# An antibody Fv against archaeal translation initiation factor 1A

This site on archaeal translation initiation factor 1A mixes opposite charges with small greasy patches. Glu33, Arg34 and Arg44 share the strands with Tyr42 and Val50, while helical Arg99 and Phe107 lead into an acidic tail. A binder has to cover the nonpolar surface without stranding those charges. All structures and binding effects here were computed, and none was measured.

Target: MAYYKKRKNEPDEEHVRVILPNKNKGEVFGYIERKAGAYRMYVRCADGKVRMCRIPGAKRRRMWIRENDLVIIKPWELEEDTKGDIVHLYTKGQEANLRGRGFLKAFETEI

Starting Fv: VH: DVQLQESGPSLVKPSQTLSLTCSVTGDSITSDWWSWIRKFPGNRLEYMGFVFYSGGVYYNPSLKSRISITRDTSKNQYYLDLNSVTTEDTATYYCANRKLNYWGQGTLVTVSA VL: DIVLTQSPATLSVTPGNSVSLSCRASQSLMELLHWYQQKSHESPRLLIKYASILESGIPSRFSGSGSGTDFTLSINSVETEDFGMYFCQQSISRPYTFGGGTKLEIK

A model of the two together, with the target as the first chain:
């Protein structure tokens, strides 16, 4: 472990990064509207669409999703307006960080 | 425990602006989305628009050129302004939260010369 | 705009009998369809959310079913307090819209 990089003005949580949706992959923010099953839920997305989204099998043990949680959605290519995968779950602290930085304006304005 | 109460004039003349206040108690106005809905004679309901907890707004396109929804977080109130009213705007006006499980009592506004 | 068509427009029933009210949507709502009751001189009251979930405090004689475009509100053993207007409302697409209502009245 010969190399370590520290960024100026980072707090004790220097390595915690709040990831963003990858626009090149069509990813979008979403808020959980309602669970529809154990691993399926309706998600109200930042592009104004409601999607039936699933937790991919590889992530099912690690995602405890509740109503009003903020997530990243990857829409399905063939049903991109109505279906998607949940690829990331934010904590409430991460959500507050994103809101303070203006990334959640799509939920706060007319789309 | 959340309560909403509409207030404002019951009679407005055509071409004037209809202005209503919704007073919210039992919850902070910054913790939810707050809506205006109206019911016309003949039992037709129309969702007019809402204000987000952040202050952003959504307006029904049928009203977009005439409607304004605003709020005052210090008074825990939000407001409806509807410009250039006609007799077709005669309705009972309701305020409600995002889930529409808390409604005000409604206030009848008549638009008449 | 998504059109919600409720039928019948009026339903006359003797207390104690069961009824079903229909709401049909012009396009799929998935399960984002909600039911409201409005009695004379009262504000609307949420009964059923997301097609089938009973709102807290609503009697269990009310139930909802359906998804997509066809939805049903059922009242098992209608009571005299149940007479009034019933509306469906969709929340999948803006502008959110209501059905035209079904009047439930005593026979």
């Amino acid at each position: 472990m010969a190399y370590y990089k520290k960024r100026k003005n980072e707090p004790d949580e220097e390595h915690v990064r709040v990831i963003l949706p990858n626009k090149n992959k069509g990813e979008v923010f979403g808020y959980i509207e309602r669970k529809a099953g154990a691993y399926r839920m309706y998600v109200r997305c930042a592009d104004g669409k409601v999607r039936m989204c699933r937790i991919p099998g590889a992530k099912r043990r690690r995602m405890w999703i509740r109503e009003n949680d903020l997530v990243i959605i990857k829409p399905w290519e063939l049903e991109e307006d109505t279906k998607g995968d949940i690829v990331h779950l934010y904590t409430k602290g991460q959500e507050a960080n994103l809101r303070g930085r203006g990334f959640l304006k799509a939920f706060e304005t007319e789309i | 425990d959340v309560q909403l109460q509409e207030s404002g004039p019951s009679l407005v003349k055509p071409s004037q602006t209809l202005s209503l206040t919704c007073s919210v108690t039992g919850d902070s106005i910054t913790s939810d989305w707050w809506s205006w809905i109206r019911k016309f004679p003949g039992n037709r309901l129309e969702y007019m628009g809402f204000v987000f907890y952040s202050g952003g707004v959504y307006y029904n396109p049928s009203l977009k050129s005439r409607i304004s929804i605003t709020r005052d977080t210090s008074k825990n109130q939000y407001y409806l302004d509807l410009n250039s009213v006609t007799t077709e705007d005669t309705a009972t006006y309701y305020c409600a939260n995002r889930k529409l499980n808390y409604w005000g009592q409604g206030t009848l506004v008549t638009v008449s010369a | 705009d998504i059109v919600l068509t409720q039928s019948p427009a009026t339903l006359s029933v003797t207390p104690g009998n069961s009824v079903s009210l229909s709401c049909r949507a012009s396009q799929s709502l998935m399960e984002l369809l909600h039911w409201y009751q409005q009695k004379s001189h009262e504000s609307p009251r949420l009964l059923i959310k997301y097609a089938s979930i009973l709102e807290s405090g609503i009697p269990s004689r009310f139930s909802g079913s359906g998804s997509g475009t066809d939805f049903t509100l059922s009242i098992n053993s209608v009571e005299t307090e149940d007479f009034g207007m019933y509306f469906c409302q969709q929340s999948i697409s803006r502008p959110y819209t209501f059905g035209g209502g079904t009047k439930l009245e005593i026979k």

Binder residues are marked VH or VL and numbered sequentially along each chain; unmarked residues are the target's. Each mutant was built on the running best, initially the starting Fv.

## CDR-H2 and the light-chain loops

The first mutant was VH Phe52→Tyr/VH Tyr53→Lys/VL Arg94→Leu. VH Phe52 had rested on Phe107 and Glu108, VH Tyr53 had hydrogen-bonded to Arg99, and VL Arg94 had grazed Thr109 and Ile111. Predicted binding was greatly weakened. No reliable pose emerged, so repulsion between the lysine and Arg99 was only a suspicion.

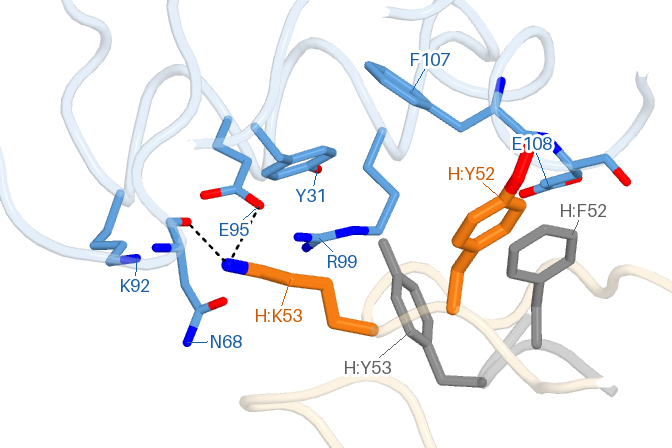
VH Phe52→Tyr/VH Tyr53→Lys near Arg99, Phe107 and Glu108, with old side chains gray, new ones orange and target residues blue. In every panel, a dashed line is a polar contact in that particular model; the text goes by what most predictions agree on, which may be fewer bonds.

VH Tyr53→Lys/VL Met30→Gly replaced the same tyrosine and a methionine lying against Tyr42 and Thr82. The target was predicted to be bound far worse, again without a credible pose. The lysine was common to both mutants, but losing the methionine's packing could also have mattered.

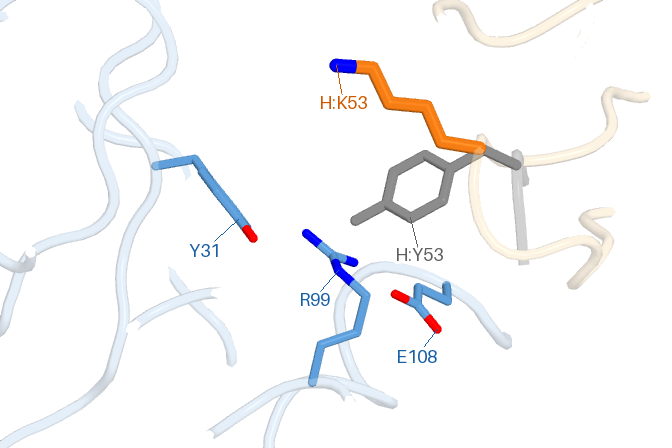
VH Tyr53→Lys with Tyr31, Arg99 and Glu108.

VL Leu32→Asp/VL Arg94→Met changed a leucine covering Tyr42 and Val50, and the arginine skirting the tail. The modelled hold was much looser, and the placement uncertain. A carboxylate probably suited that nonpolar patch poorly.

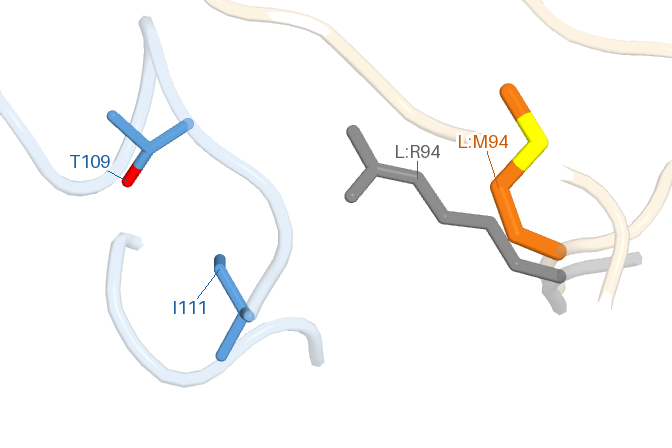
VL Arg94→Met, laid onto the earlier pose, with Thr109 and Ile111.

VH Tyr53→Arg/VL Ile92→Leu altered the partners of Arg99 and Val50, respectively. Predicted binding weakened relative to the running best. The leucine kept Val50 and made a backbone hydrogen bond to Arg44, but the arginine found no steady partner, and VL Leu32 left Tyr42. Those losses probably outweighed the gain.

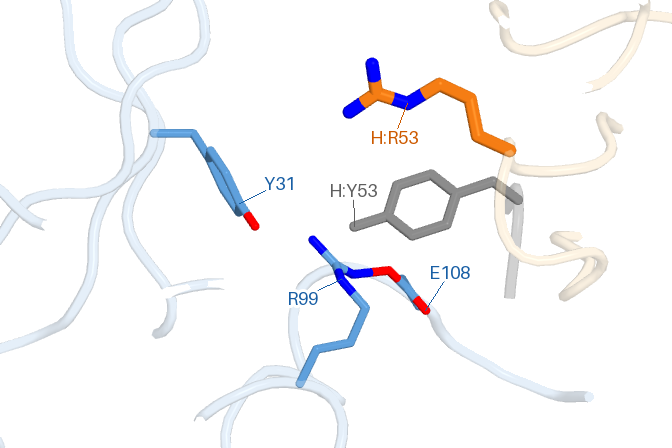
VH Tyr53→Arg with Tyr31, Arg99 and Glu108.

VH Phe52→His/VH Ser54→Thr replaced the ring on Phe107 and Glu108 and a serine hydrogen-bonded to Glu108. The target was predicted to be bound better, and this became the running best. Both new residues simply packed against Glu108; with the Phe107 contact and the hydrogen bond gone, the contacts did not explain the improvement.

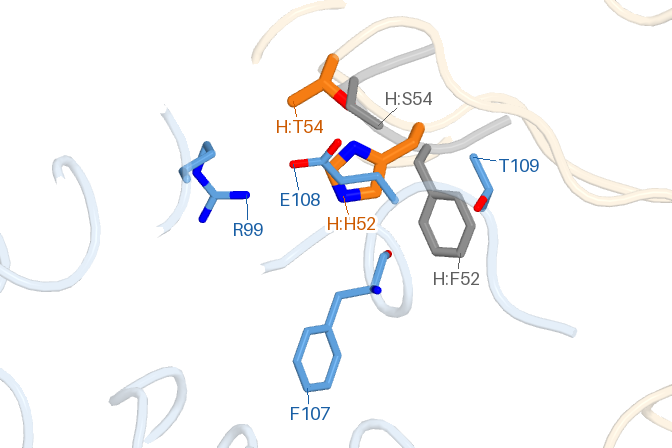
VH Phe52→His/VH Ser54→Thr with Arg99, Phe107, Glu108 and Thr109.

Next came VH Asp32→Glu/VH Tyr53→Ser/VL Leu32→Phe. The aspartate had no steady contact, the tyrosine still bonded to Arg99, and the leucine covered Tyr42 and Val50. The modelled hold tightened, and all three substitutions were carried forward. The glutamate brushed Asn68, the serine brushed Lys92, and the phenylalanine added Glu33 to the leucine's patch. The Fv also moved: VH His52 and VH Thr54 left Glu108, VH His52 reached Tyr31, and VH Trp33 settled on Tyr31 and Asn68. This aromatic packing plausibly drove the gain, though no single substitution could be credited.

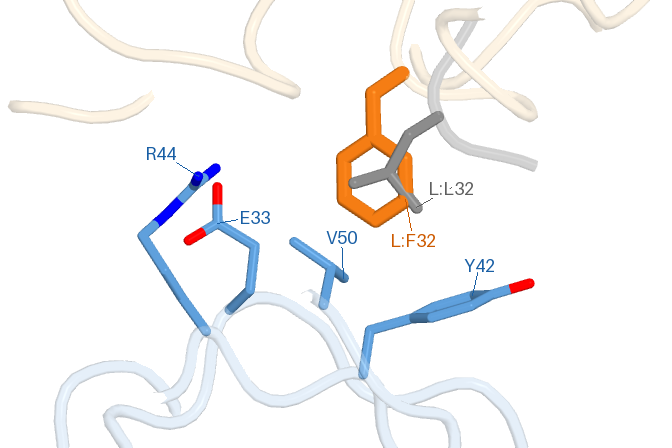
VL Leu32→Phe with Glu33, Tyr42, Arg44 and Val50.

## The heavy-chain loops along the helix

VH Ser53→Ala/VH Gly56→Ser changed the serine near Lys92 and a glycine lightly touching Arg99 and Glu108. Predicted binding weakened. The alanine made no steady contact, while the new serine packed on Glu108. The Fv shifted back toward that glutamate and gave up the heavy chain's packing on Tyr31 and Asn68, apparently a poor trade.

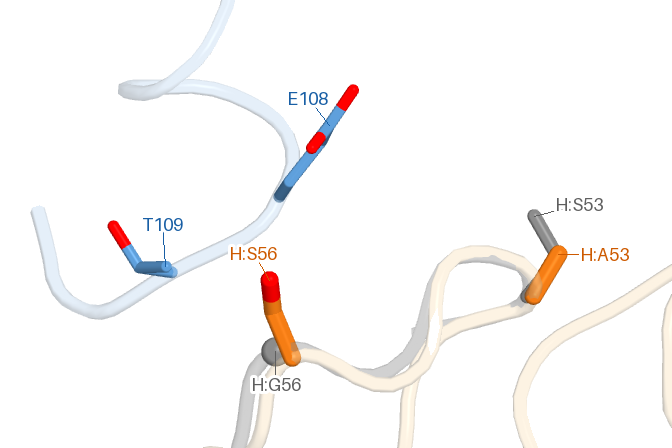
VH Ser53→Ala/VH Gly56→Ser with Glu108 and Thr109, the old binder laid onto the new pose.

VH Ser31→Asp/VH Gly56→Tyr altered that glycine and another serine at the edge of Lys92. The target was predicted to be bound far worse. The aspartate found no partner, and the tyrosine lay on Glu108 in a shifted pose, again probably at the expense of the Tyr31 and Asn68 packing.

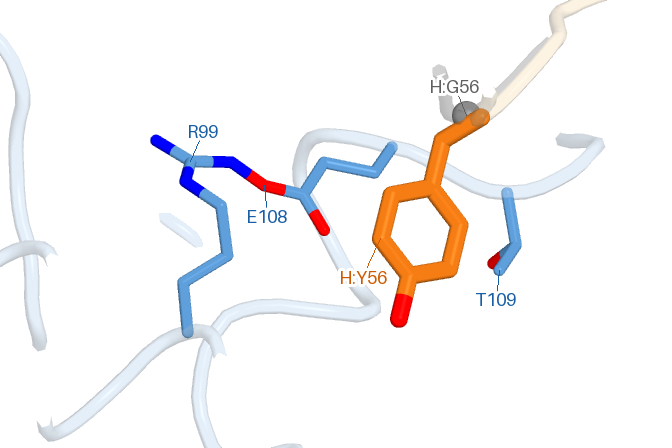
VH Gly56→Tyr with Arg99, Glu108 and Thr109, the old binder laid onto the new pose.

VH Ser53→Lys/VL Phe32→Leu replaced a serine beside Lys92 and the ring spanning Glu33, Tyr42 and Val50. The modelled hold was much looser. The lysine sat close to Arg99, the leucine fell short of Glu33, and the Fv slid off Tyr31. Repulsion and reduced coverage could both have contributed.

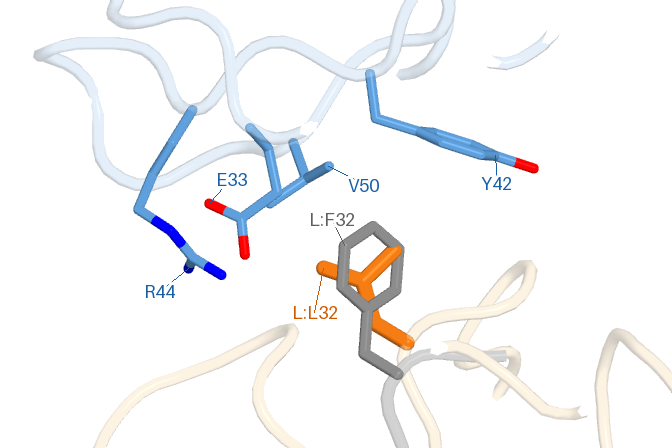
VL Phe32→Leu with Glu33, Tyr42, Arg44 and Val50.

In VH Thr30→Arg/VH Gly56→Leu/VL Ile92→His, the threonine had grazed Lys92, the glycine had skimmed Arg99 and Glu108, and the isoleucine had packed on Val50 with its backbone bonded to Arg44. Predicted binding weakened sharply. The arginine went unpartnered, and the histidine kept the backbone bond but lost Val50. The leucine met Phe107 and Glu108 while the Tyr31 packing vanished, suggesting again that a side chain here disturbed the fit.

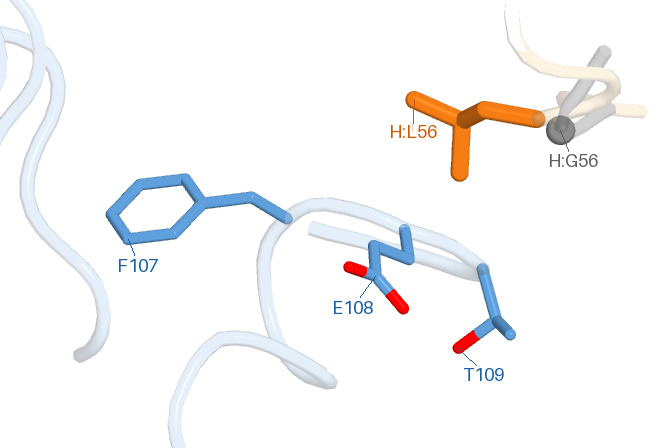
VH Gly56→Leu with Phe107, Glu108 and Thr109, the old binder laid onto the new pose.

## Around Arg99 and Arg44

Before VH His52→Gln/VL Ser91→Asp/VL Tyr96→Arg, the histidine packed on Tyr31 and Arg99 and bonded to the Phe107 backbone. The serine's backbone bonded to Arg44, and the tyrosine lightly touched Glu33 and Arg44. The target was predicted to be bound far worse. The glutamine only hydrogen-bonded to Arg99, and the arginine had no steady contact. The aspartate kept the backbone bond but approached Glu33, so lost ring packing and acid repulsion were both plausible causes.

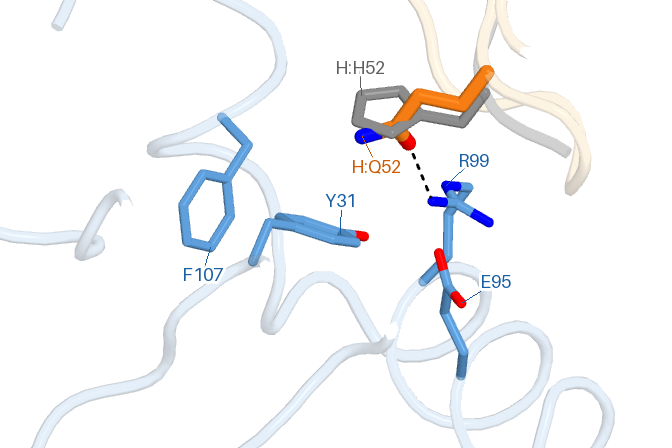
VH His52→Gln with Tyr31, Glu95, Arg99 and Phe107.

VH Gly55→Lys/VH Tyr59→His/VL Tyr96→His changed a glycine grazing Arg99, a tyrosine packed on Thr109 and Ile111 with a backbone bond to Thr109, and the tyrosine near Glu33 and Arg44. The modelled hold loosened greatly. The lysine pressed against Arg99, probably unfavorably, VH His59 only brushed Glu110, and VL His96 had no steady contact. The pose shifted away from Tyr31 and Asn68.

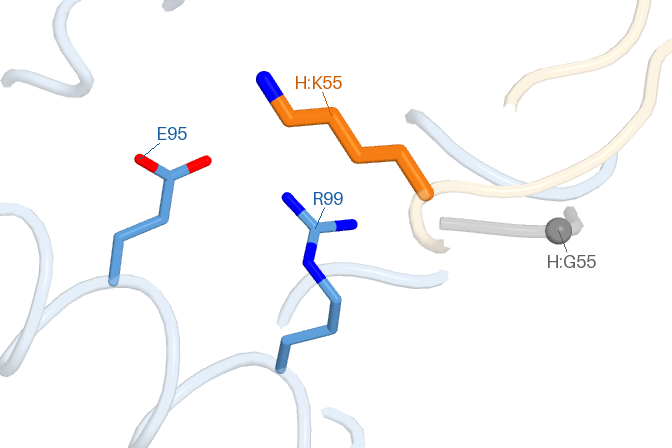
VH Gly55→Lys with Glu95 and Arg99, the old binder laid onto the new pose.

VH Ser53→Pro/VL Ile53→Tyr/VL Arg94→Lys replaced residues close to Lys92, Arg34 and the like-charged Arg44, respectively. Predicted binding weakened. The tyrosine packed on Arg34 and hydrogen-bonded to it, the lysine grazed the tail, and the proline made no steady contact. The Fv shifted off Tyr31, perhaps because proline constrained CDR-H2.

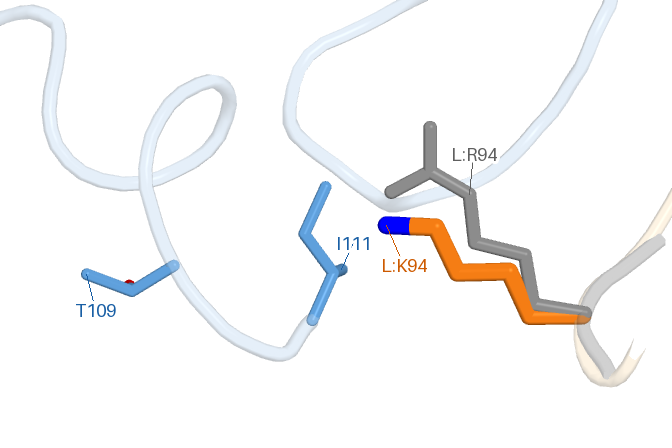
VL Arg94→Lys with Thr109 and Ile111, the old binder laid onto the new pose.

VH Trp33→Phe/VH Thr54→Asp changed the ring on Tyr31 and Asn68, and a threonine that nestled against Lys92, Glu95 and Ala96 while hydrogen-bonding to Glu95 and Arg99. The target was predicted to be bound worse. The phenylalanine kept both partners, and the aspartate formed a salt bridge with Arg99 but crowded Glu95. A neutral hydroxyl probably served these opposite charges better, although the smaller ring may also have cost something.

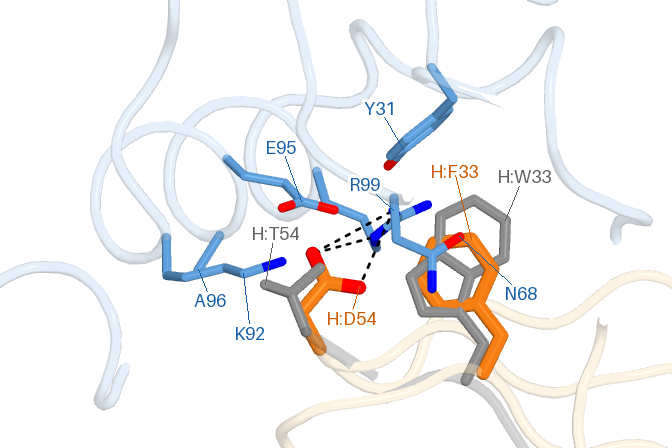
VH Trp33→Phe/VH Thr54→Asp with Tyr31, Asn68, Glu95 and Arg99.

## The tail and the strand face

VH Tyr59→Arg/VH Arg98→Thr removed the tyrosine on Thr109 and Ile111, and an arginine that salt-bridged Glu33 and bonded to Asn68. The modelled hold was about as tight as before, and the running best was retained. VH Arg59 merely brushed Thr109, and VH Thr98 had no steady contact. Why these losses cost so little was unclear.

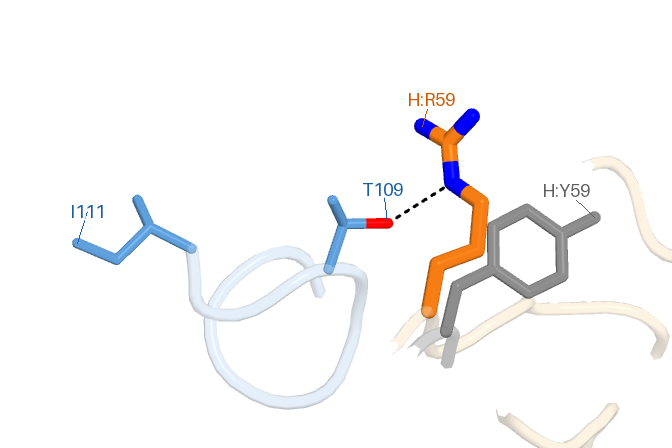
VH Tyr59→Arg with Thr109 and Ile111.

VH Tyr59→Asp/VL Glu31→Ser/VL Ile53→Val changed the same tyrosine, plus residues lightly touching Tyr42 and Arg34. Predicted binding was greatly weakened. The aspartate kept Thr109 but lost Ile111, and both VL replacements grazed Arg34. Since the previous mutant had tolerated losing Ile111, an acid near the acidic tail was a likelier cause, though the contacts did not establish it.

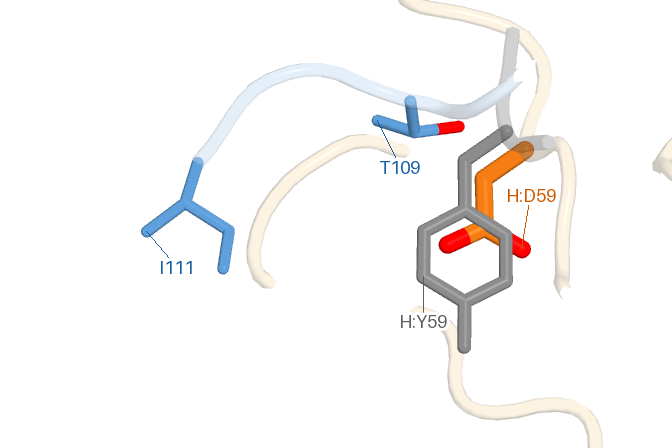
VH Tyr59→Asp with Thr109 and Ile111.

VH His52→Tyr/VL Arg94→Lys replaced the histidine touching Tyr31, Arg99 and the Phe107 backbone, and the arginine near Arg44. The target was predicted to be bound better, making this the running best. The tyrosine kept the histidine's contacts and added packing on Phe107. The lysine bonded to the Phe107 backbone, and VL Tyr50 regained Glu33. Fuller packing and relief of the VL Arg94 repulsion probably helped, although VH Arg98 now approached Arg44. Each substitution had appeared in a weaker mutant, so context seemed to matter.

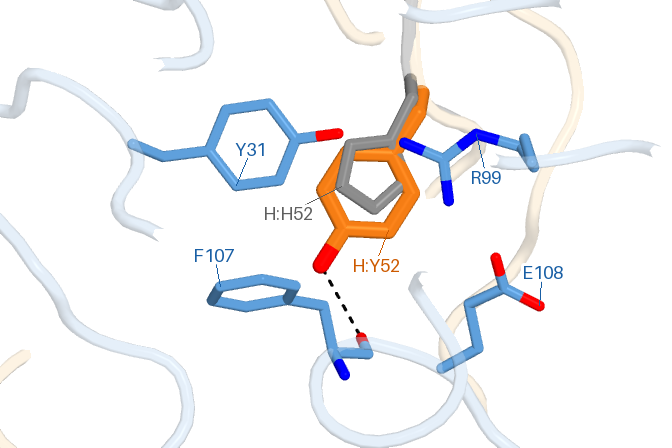
VH His52→Tyr with Tyr31, Arg99, Phe107 and Glu108.

VH Gly56→Val/VL Ser91→Tyr altered the glycine beside Arg99 and Glu108 and a serine bonded to Arg44 through both backbone and hydroxyl. The modelled hold was much looser. The tyrosine packed on Arg44 but kept only the backbone bond, and the valine met Glu108 and Thr109. The Fv shifted off Tyr31 and Asn68, possibly pushed by the added bulk.

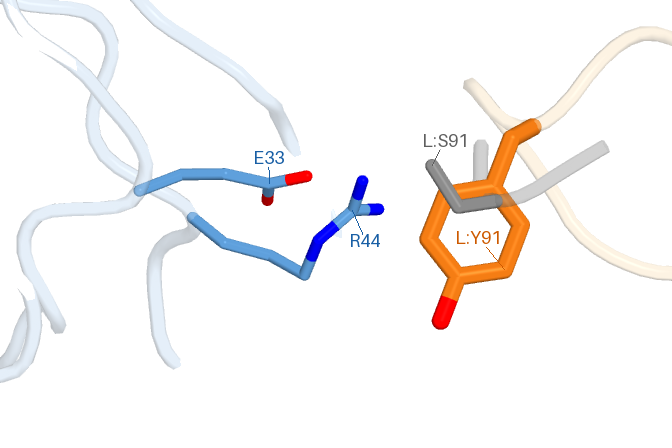
VL Ser91→Tyr with Glu33 and Arg44.

## What the target asks of a binder

The best design carried VH Asp32→Glu/VH Phe52→Tyr/VH Tyr53→Ser/VH Ser54→Thr/VL Leu32→Phe/VL Arg94→Lys. It had a confidently modelled interface and was predicted to bind far better than the starting Fv.

Final Fv: VH: DVQLQESGPSLVKPSQTLSLTCSVTGDSITSEWWSWIRKFPGNRLEYMGFVYSTGGVYYNPSLKSRISITRDTSKNQYYLDLNSVTTEDTATYYCANRKLNYWGQGTLVTVSA VL: DIVLTQSPATLSVTPGNSVSLSCRASQSLMEFLHWYQQKSHESPRLLIKYASILESGIPSRFSGSGSGTDFTLSINSVETEDFGMYFCQQSISKPYTFGGGTKLEIK

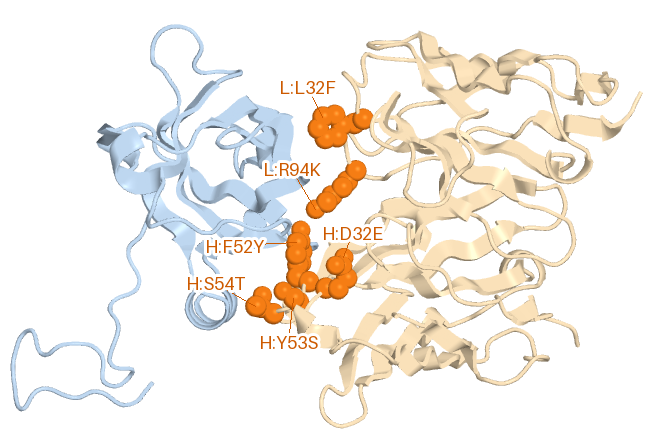
The final complex, target pale blue and binder pale orange, with side chains that differ from the start as orange spheres.

The predictions favored aromatic rings on both sides of the interface: VH Trp33 and VH Tyr52 on Tyr31, and VL Phe32 across Glu33, Tyr42, Arg44 and Val50. Along the charged helix they favored small hydroxyl residues, with VH Ser53 bonding to Lys92 and VH Thr54 bridging Glu95 and Arg99. VL Ser91 and VL Ile92 held Arg44 and Val50, VH Lys99 paired with Glu67, and VL Lys94 reached the Phe107 backbone. The tail was held by VH Val57 and VH Tyr59, though the tyrosine appeared replaceable.

The predictions argued against positive charge at VH 53 or 55, near Arg99, and against acids at VH 54, VH 59, VL 32 or VL 91. They also favored keeping VH Gly56, since every mutant with a side chain there lost the Tyr31 packing. Because substitutions always came in groups, each of these preferences remains an inference.